# A minibinder interface with a LEA type 2 family protein

The target is a LEA type 2 family protein from a Gemmatimonadales bacterium.

Target sequence: MTRWLRARLLLGLGALGCAGLPGLPENPDIQLSRVVVRGLGVTGGNLDLVLDVRNPNQFDLRGTRLVAGFEVEDTHVGDVTYDNPYTVPRDGVTDVTLPLRFTWSGVGAAFRSLLGAGDIPYTMKGQATLTAVGTTINVPFTRRGRAPISRVRVSPIP

Starting binder sequence: DDDEVRVEFFFRSPKSVAEYRRMFEEAYKNGMEIAEGMEEAATSPRRRRFFRRLVRKFREVKEKFDRADPDEIRELYNELLELWVELFREILQ

All structures and binding effects described here are computed predictions, and none has been measured.

## Helix 1 and the contacts around target Leu40

The first variant carries E4P/F9Q/F10Y/R89M. In the starting binder, Glu4 forms a salt bridge with target Arg153, and Phe9 rests on target Leu40 and Val154. Binder Phe10 covers target Gly39 and shares a backbone hydrogen bond with Leu40, while binder Arg89 leans on target Val154.

The variant is a poorer predicted binder, so the starting design remains the incumbent, the best so far and the basis for the next variant. The binder shifts, and none of the four new residues keeps a steady contact. Removing a charge pair and an aromatic contact, while adding a proline that restricts the backbone, plausibly unsettles helix 1.

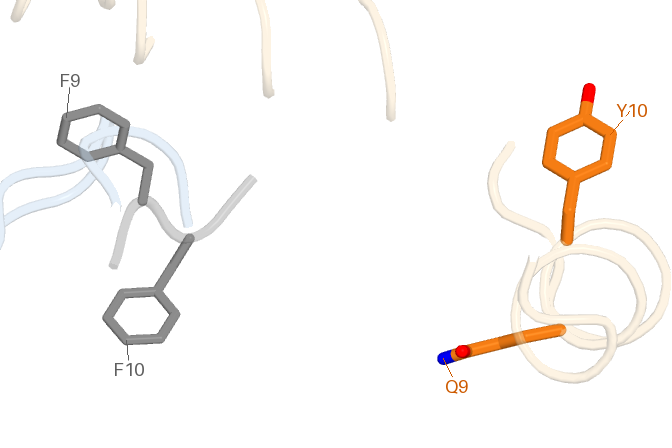
F10Y and F9Q, with the old binder laid onto the new pose, old side chains in gray and new ones in orange; target residues, blue in other close-ups, are too distant to be drawn. Throughout, dashed lines are the polar contacts of just the one model drawn; the text follows the consensus of the predictions, so the two can differ.

M38K/A41R/F88L/L92Y alters helices 2 and 4. Binder Met38 touches target Ser113, and Ala41 has no steady partner. Binder Phe88 lies against target Leu40, Gly41 and Trp104, and binder Leu92 against target Leu40, Val152 and Val154.

By the score this variant is far inferior, and it cannot be placed reliably on the target. Two added positive charges may be unwelcome near target Arg112, and the helix 4 mutations may spoil a nonpolar fit, but their effects cannot be separated.

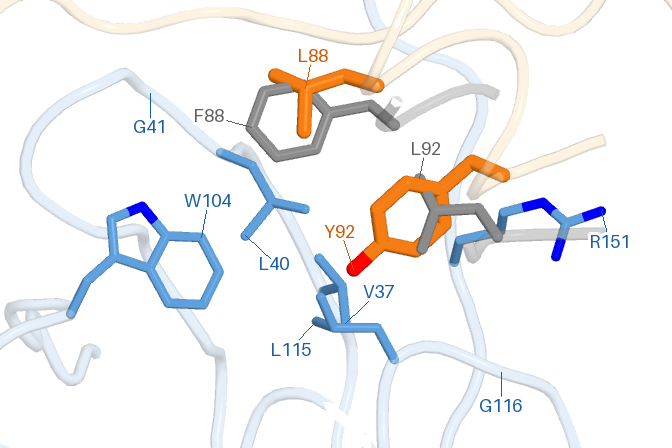
L92Y and F88L with target residues including Leu40, Gly41, Trp104 and Leu115.

In R6Y/F11I/N30M/M38H, the outgoing Arg6 only grazes target Arg38, Arg153 and Ser155, while Phe11, in a binder loop, meets target Val42 and Ile157. Binder Asn30 hydrogen-bonds to the backbone of target Val42 and rests on Trp104, and binder Met38 touches target Ser113.

The result is a much poorer predicted binder with no well-defined binding mode. Methionine cannot replace the hydrogen bond of an asparagine amide, which is one possible cause among the four mutations.

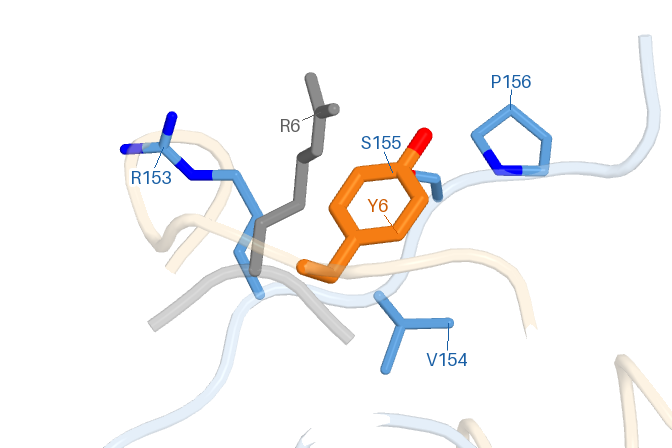
R6Y, with the variant laid onto the earlier pose, beside target Arg153, Val154, Ser155 and Pro156.

F10T/N30G/E33D/L92M replaces binder Phe10 at target Gly39 and Leu40, binder Asn30 at target Val42 and Trp104, and binder Leu92 on the target's Leu40 patch. It also shortens Glu33, which forms a salt bridge with target Arg112.

This combination is far inferior by the score, and its position on the target is uncertain. Glycine removes the amide and tends to destabilize a helix, and aspartate may fall short of the arginine. Either could contribute.

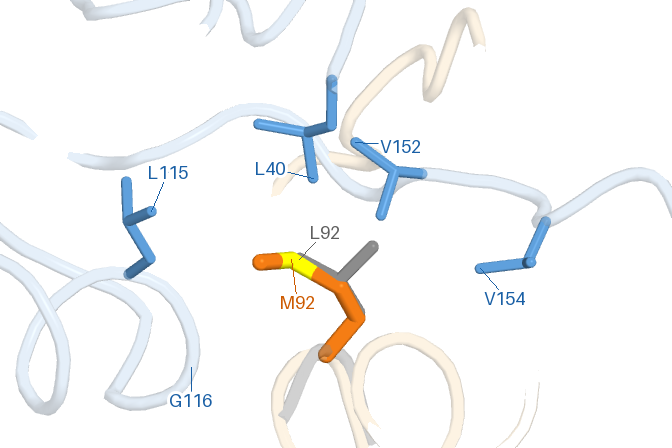
L92M, with the variant laid onto the earlier pose, among target Leu40, Leu115, Gly116, Val152 and Val154.

## Helices 2 and 4 along target Val42 and Trp104

Y77I/R89I puts two isoleucines into helix 4, where Tyr77 brushes target Val42 and Arg89 lies against target Val154. The pair makes a poorer predicted binder, without a dependable bound arrangement. These modest contacts explain little, though β-branched side chains may suit this helix less well.

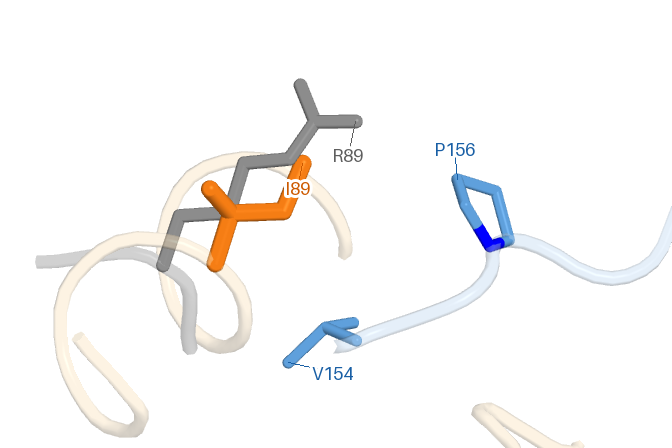
R89I beside target Val154 and Pro156.

I34E changes a single helix 2 residue, an isoleucine that sits against target Trp104 and Arg112. The variant is far inferior by the score, and no convincing complex emerges. Although a glutamate could in principle pair with the arginine, the position appears to need a nonpolar surface against the tryptophan ring. Burying a carboxylate there would carry the cost of stripping away its water.

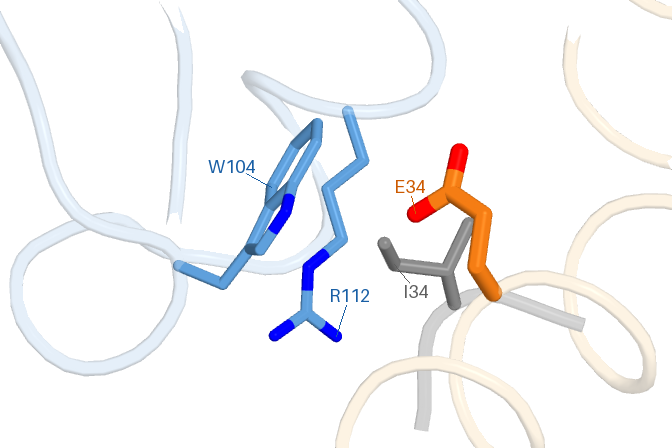
I34E with target Trp104 and Arg112.

R6E/V7Y/N30I/W84I involves the lightly engaged binder Arg6 and its neighbour Val7, which contacts target Val37, Gly39, Leu40 and Val152 and shares a backbone hydrogen bond with Arg153. Binder Asn30 and Trp84 both meet target Val42 and Trp104.

A much poorer predicted binder results, with no trustworthy placement. Tyrosine may be too large for the valine's site, while the isoleucines remove a hydrogen-bonding amide and a broad ring. The starting design is still the incumbent.

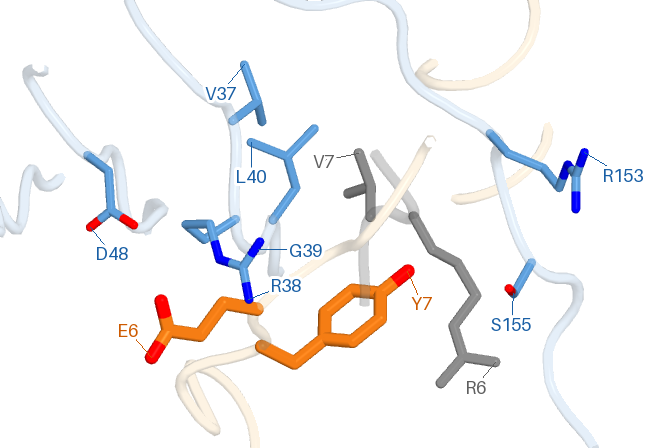
V7Y and R6E, with the variant laid onto the earlier pose, near target residues including Val37, Arg38, Leu40 and Arg153.

## The end of helix 4 and the start of helix 1

L92F enlarges the binder leucine that lies on target Leu40, Val152 and Val154. This variant is superior by the score and becomes the incumbent.

Binder Phe92 keeps target Leu40 and Val152, gives up Val154, and reaches Leu115 and Gly116. The ring probably spans this nonpolar surface more fully than leucine does. That seems to outweigh losses in helix 1, including the contact of binder Phe9 with target Leu40 and the backbone hydrogen bond of binder Glu8 with target Arg38.

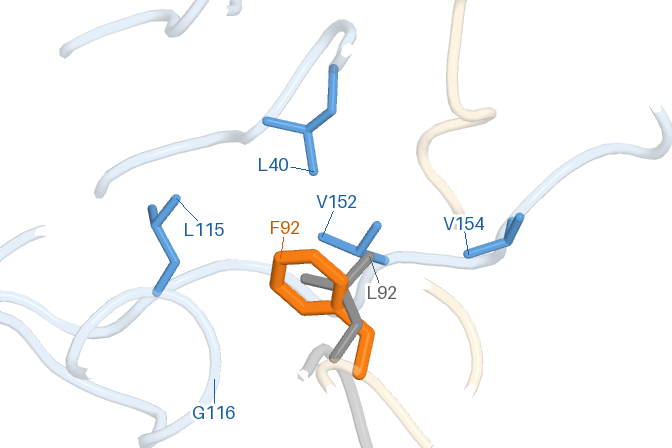
L92F among target Leu40, Leu115, Gly116, Val152 and Val154.

E4W/N30M/L81W/F92T exchanges that ring for threonine. It also replaces binder Glu4, paired with target Arg153, binder Asn30, bonded to the target Val42 backbone, and binder Leu81, which only skims the same valine.

The variant is a far poorer predicted binder, and its docking is unresolved. Threonine is probably too small and polar to stand in for Phe92, although the groups behind a salt bridge and a hydrogen bond disappear with it.

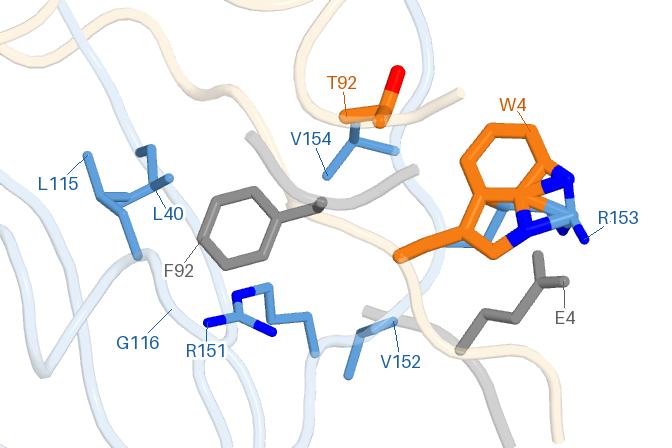
F92T and E4W with target residues including Leu40, Leu115, Val152 and Arg153.

E4I/F92M changes just two of those binder sites: Glu4 at target Arg153, and Phe92 across target Leu40, Leu115, Gly116 and Val152. By the score it is far inferior to the incumbent.

Binder Ile4 makes only glancing contact. Binder Met92 holds target Leu40 but meets Arg151 and Val154 in place of the ring's other partners. The lost charge pair and the retreat from target Leu115 and Gly116 may both matter.

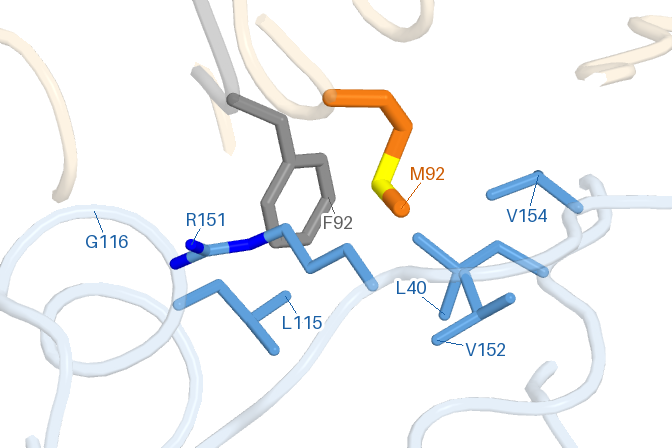
F92M with target Leu40, Leu115, Gly116, Arg151, Val152 and Val154.

Next comes E4L/R6G/F9E/F88L. In the incumbent, Glu4 pairs with target Arg153, Arg6 touches target Ser155, Phe9 meets target Val42 and Ile157, and Phe88 bridges target Leu40 and Trp104.

This is a poorer predicted binder. The pose moves, leaving binder Leu4 and Glu9 without steady partners and Gly6 barely in reach of target Pro158. Binder Leu88 contacts target Leu40 and Val154 but no longer Trp104. The loss of two aromatic rings is a likely contributor.

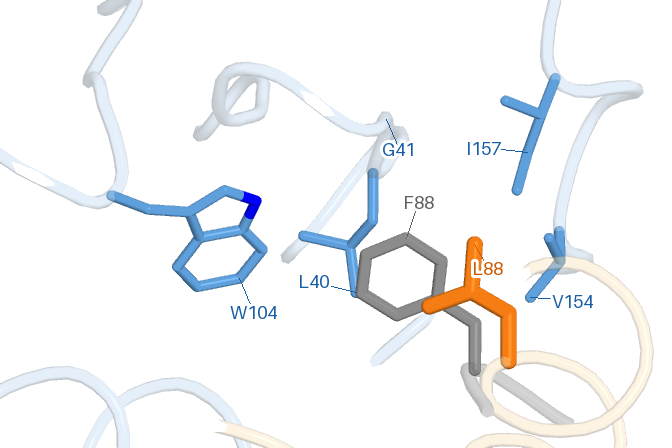
F88L with target Leu40, Gly41, Trp104, Val154 and Ile157.

## The loop after helix 1 and the rim of the interface

F11T/K57R alters Phe11 in the loop and Lys57 in helix 3, neither of which steadily touches the target in the incumbent. The variant is a better predicted binder, and both mutations are carried forward.

The new residues also lack steady contacts, so direct interactions do not explain the gain. Binder Val7, however, picks up target Val37 and Arg38 and a backbone hydrogen bond with Ser155, which suggests an indirect effect on how helix 1 settles.

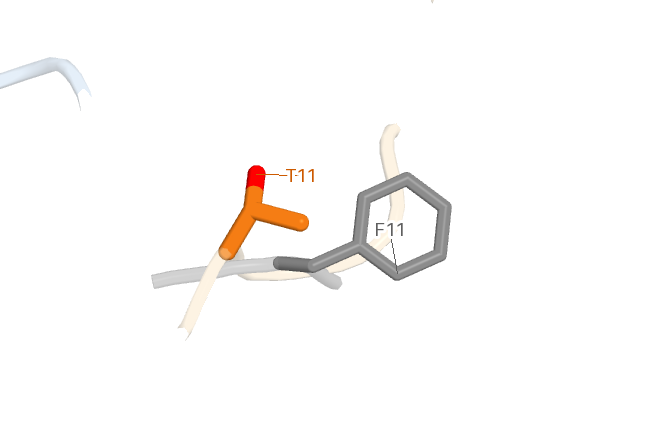
F11T, with no target residue near enough to be drawn.

In V5F/F10N/G37D/W84F, the outgoing Val5 makes backbone hydrogen bonds with target Arg151 and Arg153. Binder Phe10 lies along target Gly39 to Gly41, with a backbone bond to Leu40. Binder Gly37 has no steady partner, and binder Trp84 contacts target Val42 and Trp104.

The set proves superior by the score and passes into the incumbent. In a shifted pose, binder Phe5 rests on target Arg151, binder Asn10 disengages, and binder Phe84 keeps target Val42. Binder Asp37 meets target Ala109 and forms a salt bridge with Arg112, with which binder Glu33 also pairs again. Two carboxylates a helical turn apart around one arginine offer an attractive explanation, but no variant isolates it.

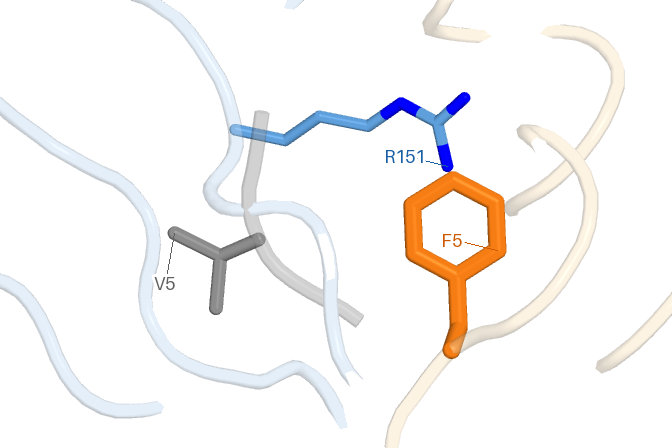
V5F beside target Arg151, with the old binder laid onto the new pose.

E4L is now tried alone, in a pose where binder Glu4 only brushes target Val154, Ser155 and Pro156. The variant is about level by the score, and the incumbent stays. Binder Leu4 gains a contact with target Arg151 to no evident benefit. With its earlier salt bridge already gone, this position probably contributes little.

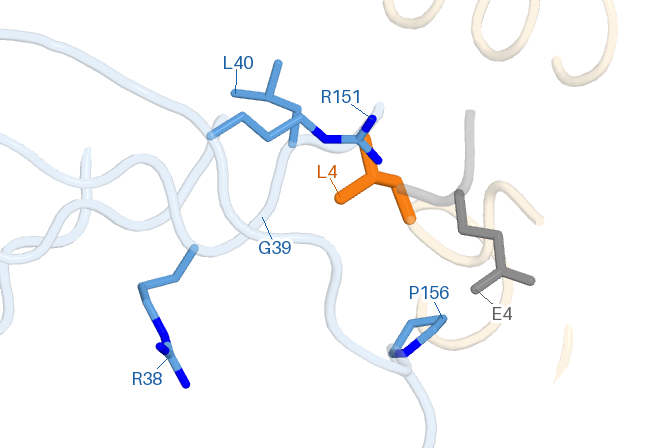
E4L, with the old binder laid onto the new pose, and target Arg38, Gly39, Leu40, Arg151 and Pro156.

## Target Trp104 and the helix bearing Arg112

F88W enlarges the binder ring that sits against target Leu40, Gly41 and Trp104. This single mutation gives a far poorer predicted binder. Binder Trp88 still meets target Leu40 and Trp104 but loses Gly41. So small a change in contacts hardly accounts for the drop, but the bulkier indole may fit badly in a site that phenylalanine already fills.

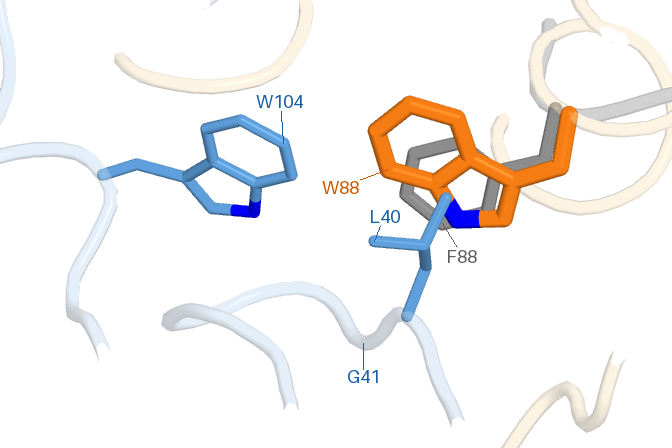
F88W with target Leu40, Gly41 and Trp104.

E8Q/M38Q places glutamine at binder Glu8, which now forms a salt bridge with target Arg101, and at binder Met38, which touches target Ser113. The variant is superior by the score and takes over as incumbent.

Binder Gln8 trades the salt bridge for contact with target Gly39 and Leu40. Binder Gln38 hydrogen-bonds to the backbone of target Arg112, Ser113 and Leu115, where a helix ends. Carbonyls at a helix end lack their usual partners, so an amide that caps them plausibly helps, although the two mutations are not tested apart.

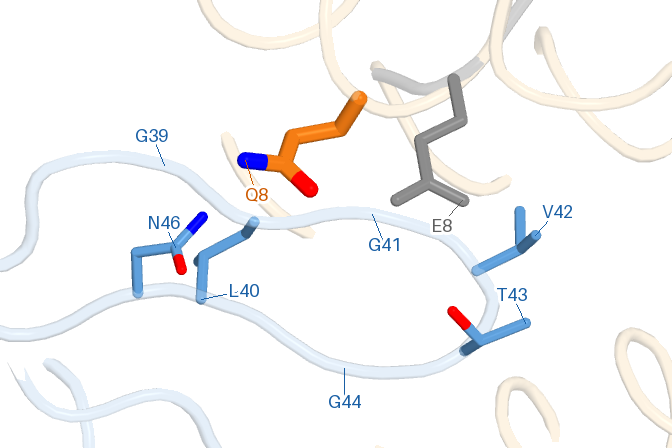
E8Q with target residues including Gly39, Leu40, Gly41 and Val42.

R12P/D37E changes binder Arg12, a loop residue without steady target contact, and binder Asp37, which lies against target Ala109, Arg112 and Ser113 and pairs with the arginine. It is a poorer predicted binder and is not kept. Binder Glu37 retains the salt bridge and the contact with target Ala109 but loses Ser113. The longer side chain may fit less snugly, or proline may strain the loop.

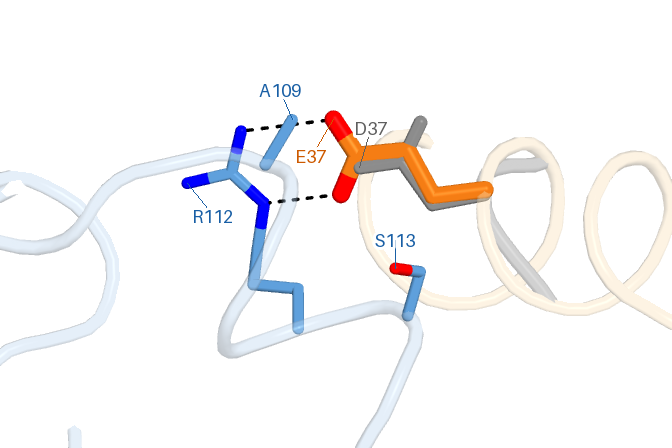
D37E with target Ala109, Arg112 and Ser113.

## The whole interface

The best design carries V5F/E8Q/F10N/F11T/G37D/M38Q/K57R/W84F/L92F. It is a far better predicted binder than the starting design, and its interface is modelled with confidence.

Final binder sequence: DDDEFRVQFNTRSPKSVAEYRRMFEEAYKNGMEIAEDQEEAATSPRRRRFFRRLVRRFREVKEKFDRADPDEIRELYNELLELFVELFREIFQ

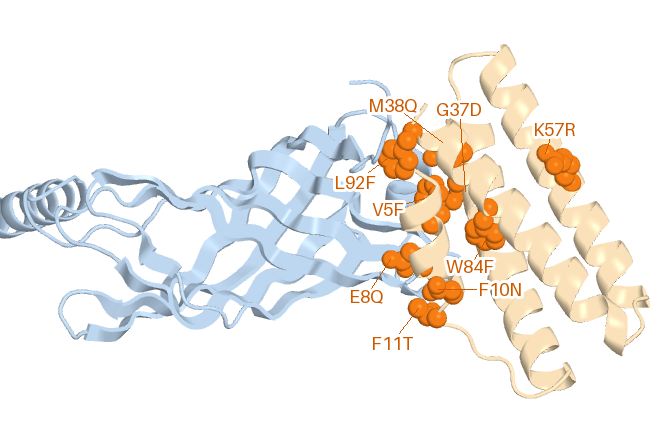
The final complex, with the target in pale blue, the binder in pale orange and side chains that differ from the start as orange spheres.

The predictions favor a closely fitted nonpolar core over target Leu40, Trp104 and Leu115. Single mutations give the clearest evidence: phenylalanine is preferred to leucine at binder position 92, phenylalanine to tryptophan at 88, and isoleucine to glutamate at 34. In the final model, binder Phe9, Ala27 and Phe84 extend this core over target Val42, binder Ile91 meets target Leu115, and binder Phe5 lies on target Leu40 and Arg151.

Around the core, the predictions favor specific polar groups on helix 2: binder Glu33 and Asp37 to pair with target Arg112, and the amides of binder Asn30 and Gln38 to bond with the target backbone. These preferences are less certain because they come from combined mutations.

The changes most clearly to avoid are a negative charge at binder position 34 and a larger ring at 88. Variants that replace Asn30, shrink Phe88 or replace Phe92 also fare poorly in the predictions, though always alongside other mutations. Binder position 4, at the rim in the later pose, accepts glutamate or leucine about equally.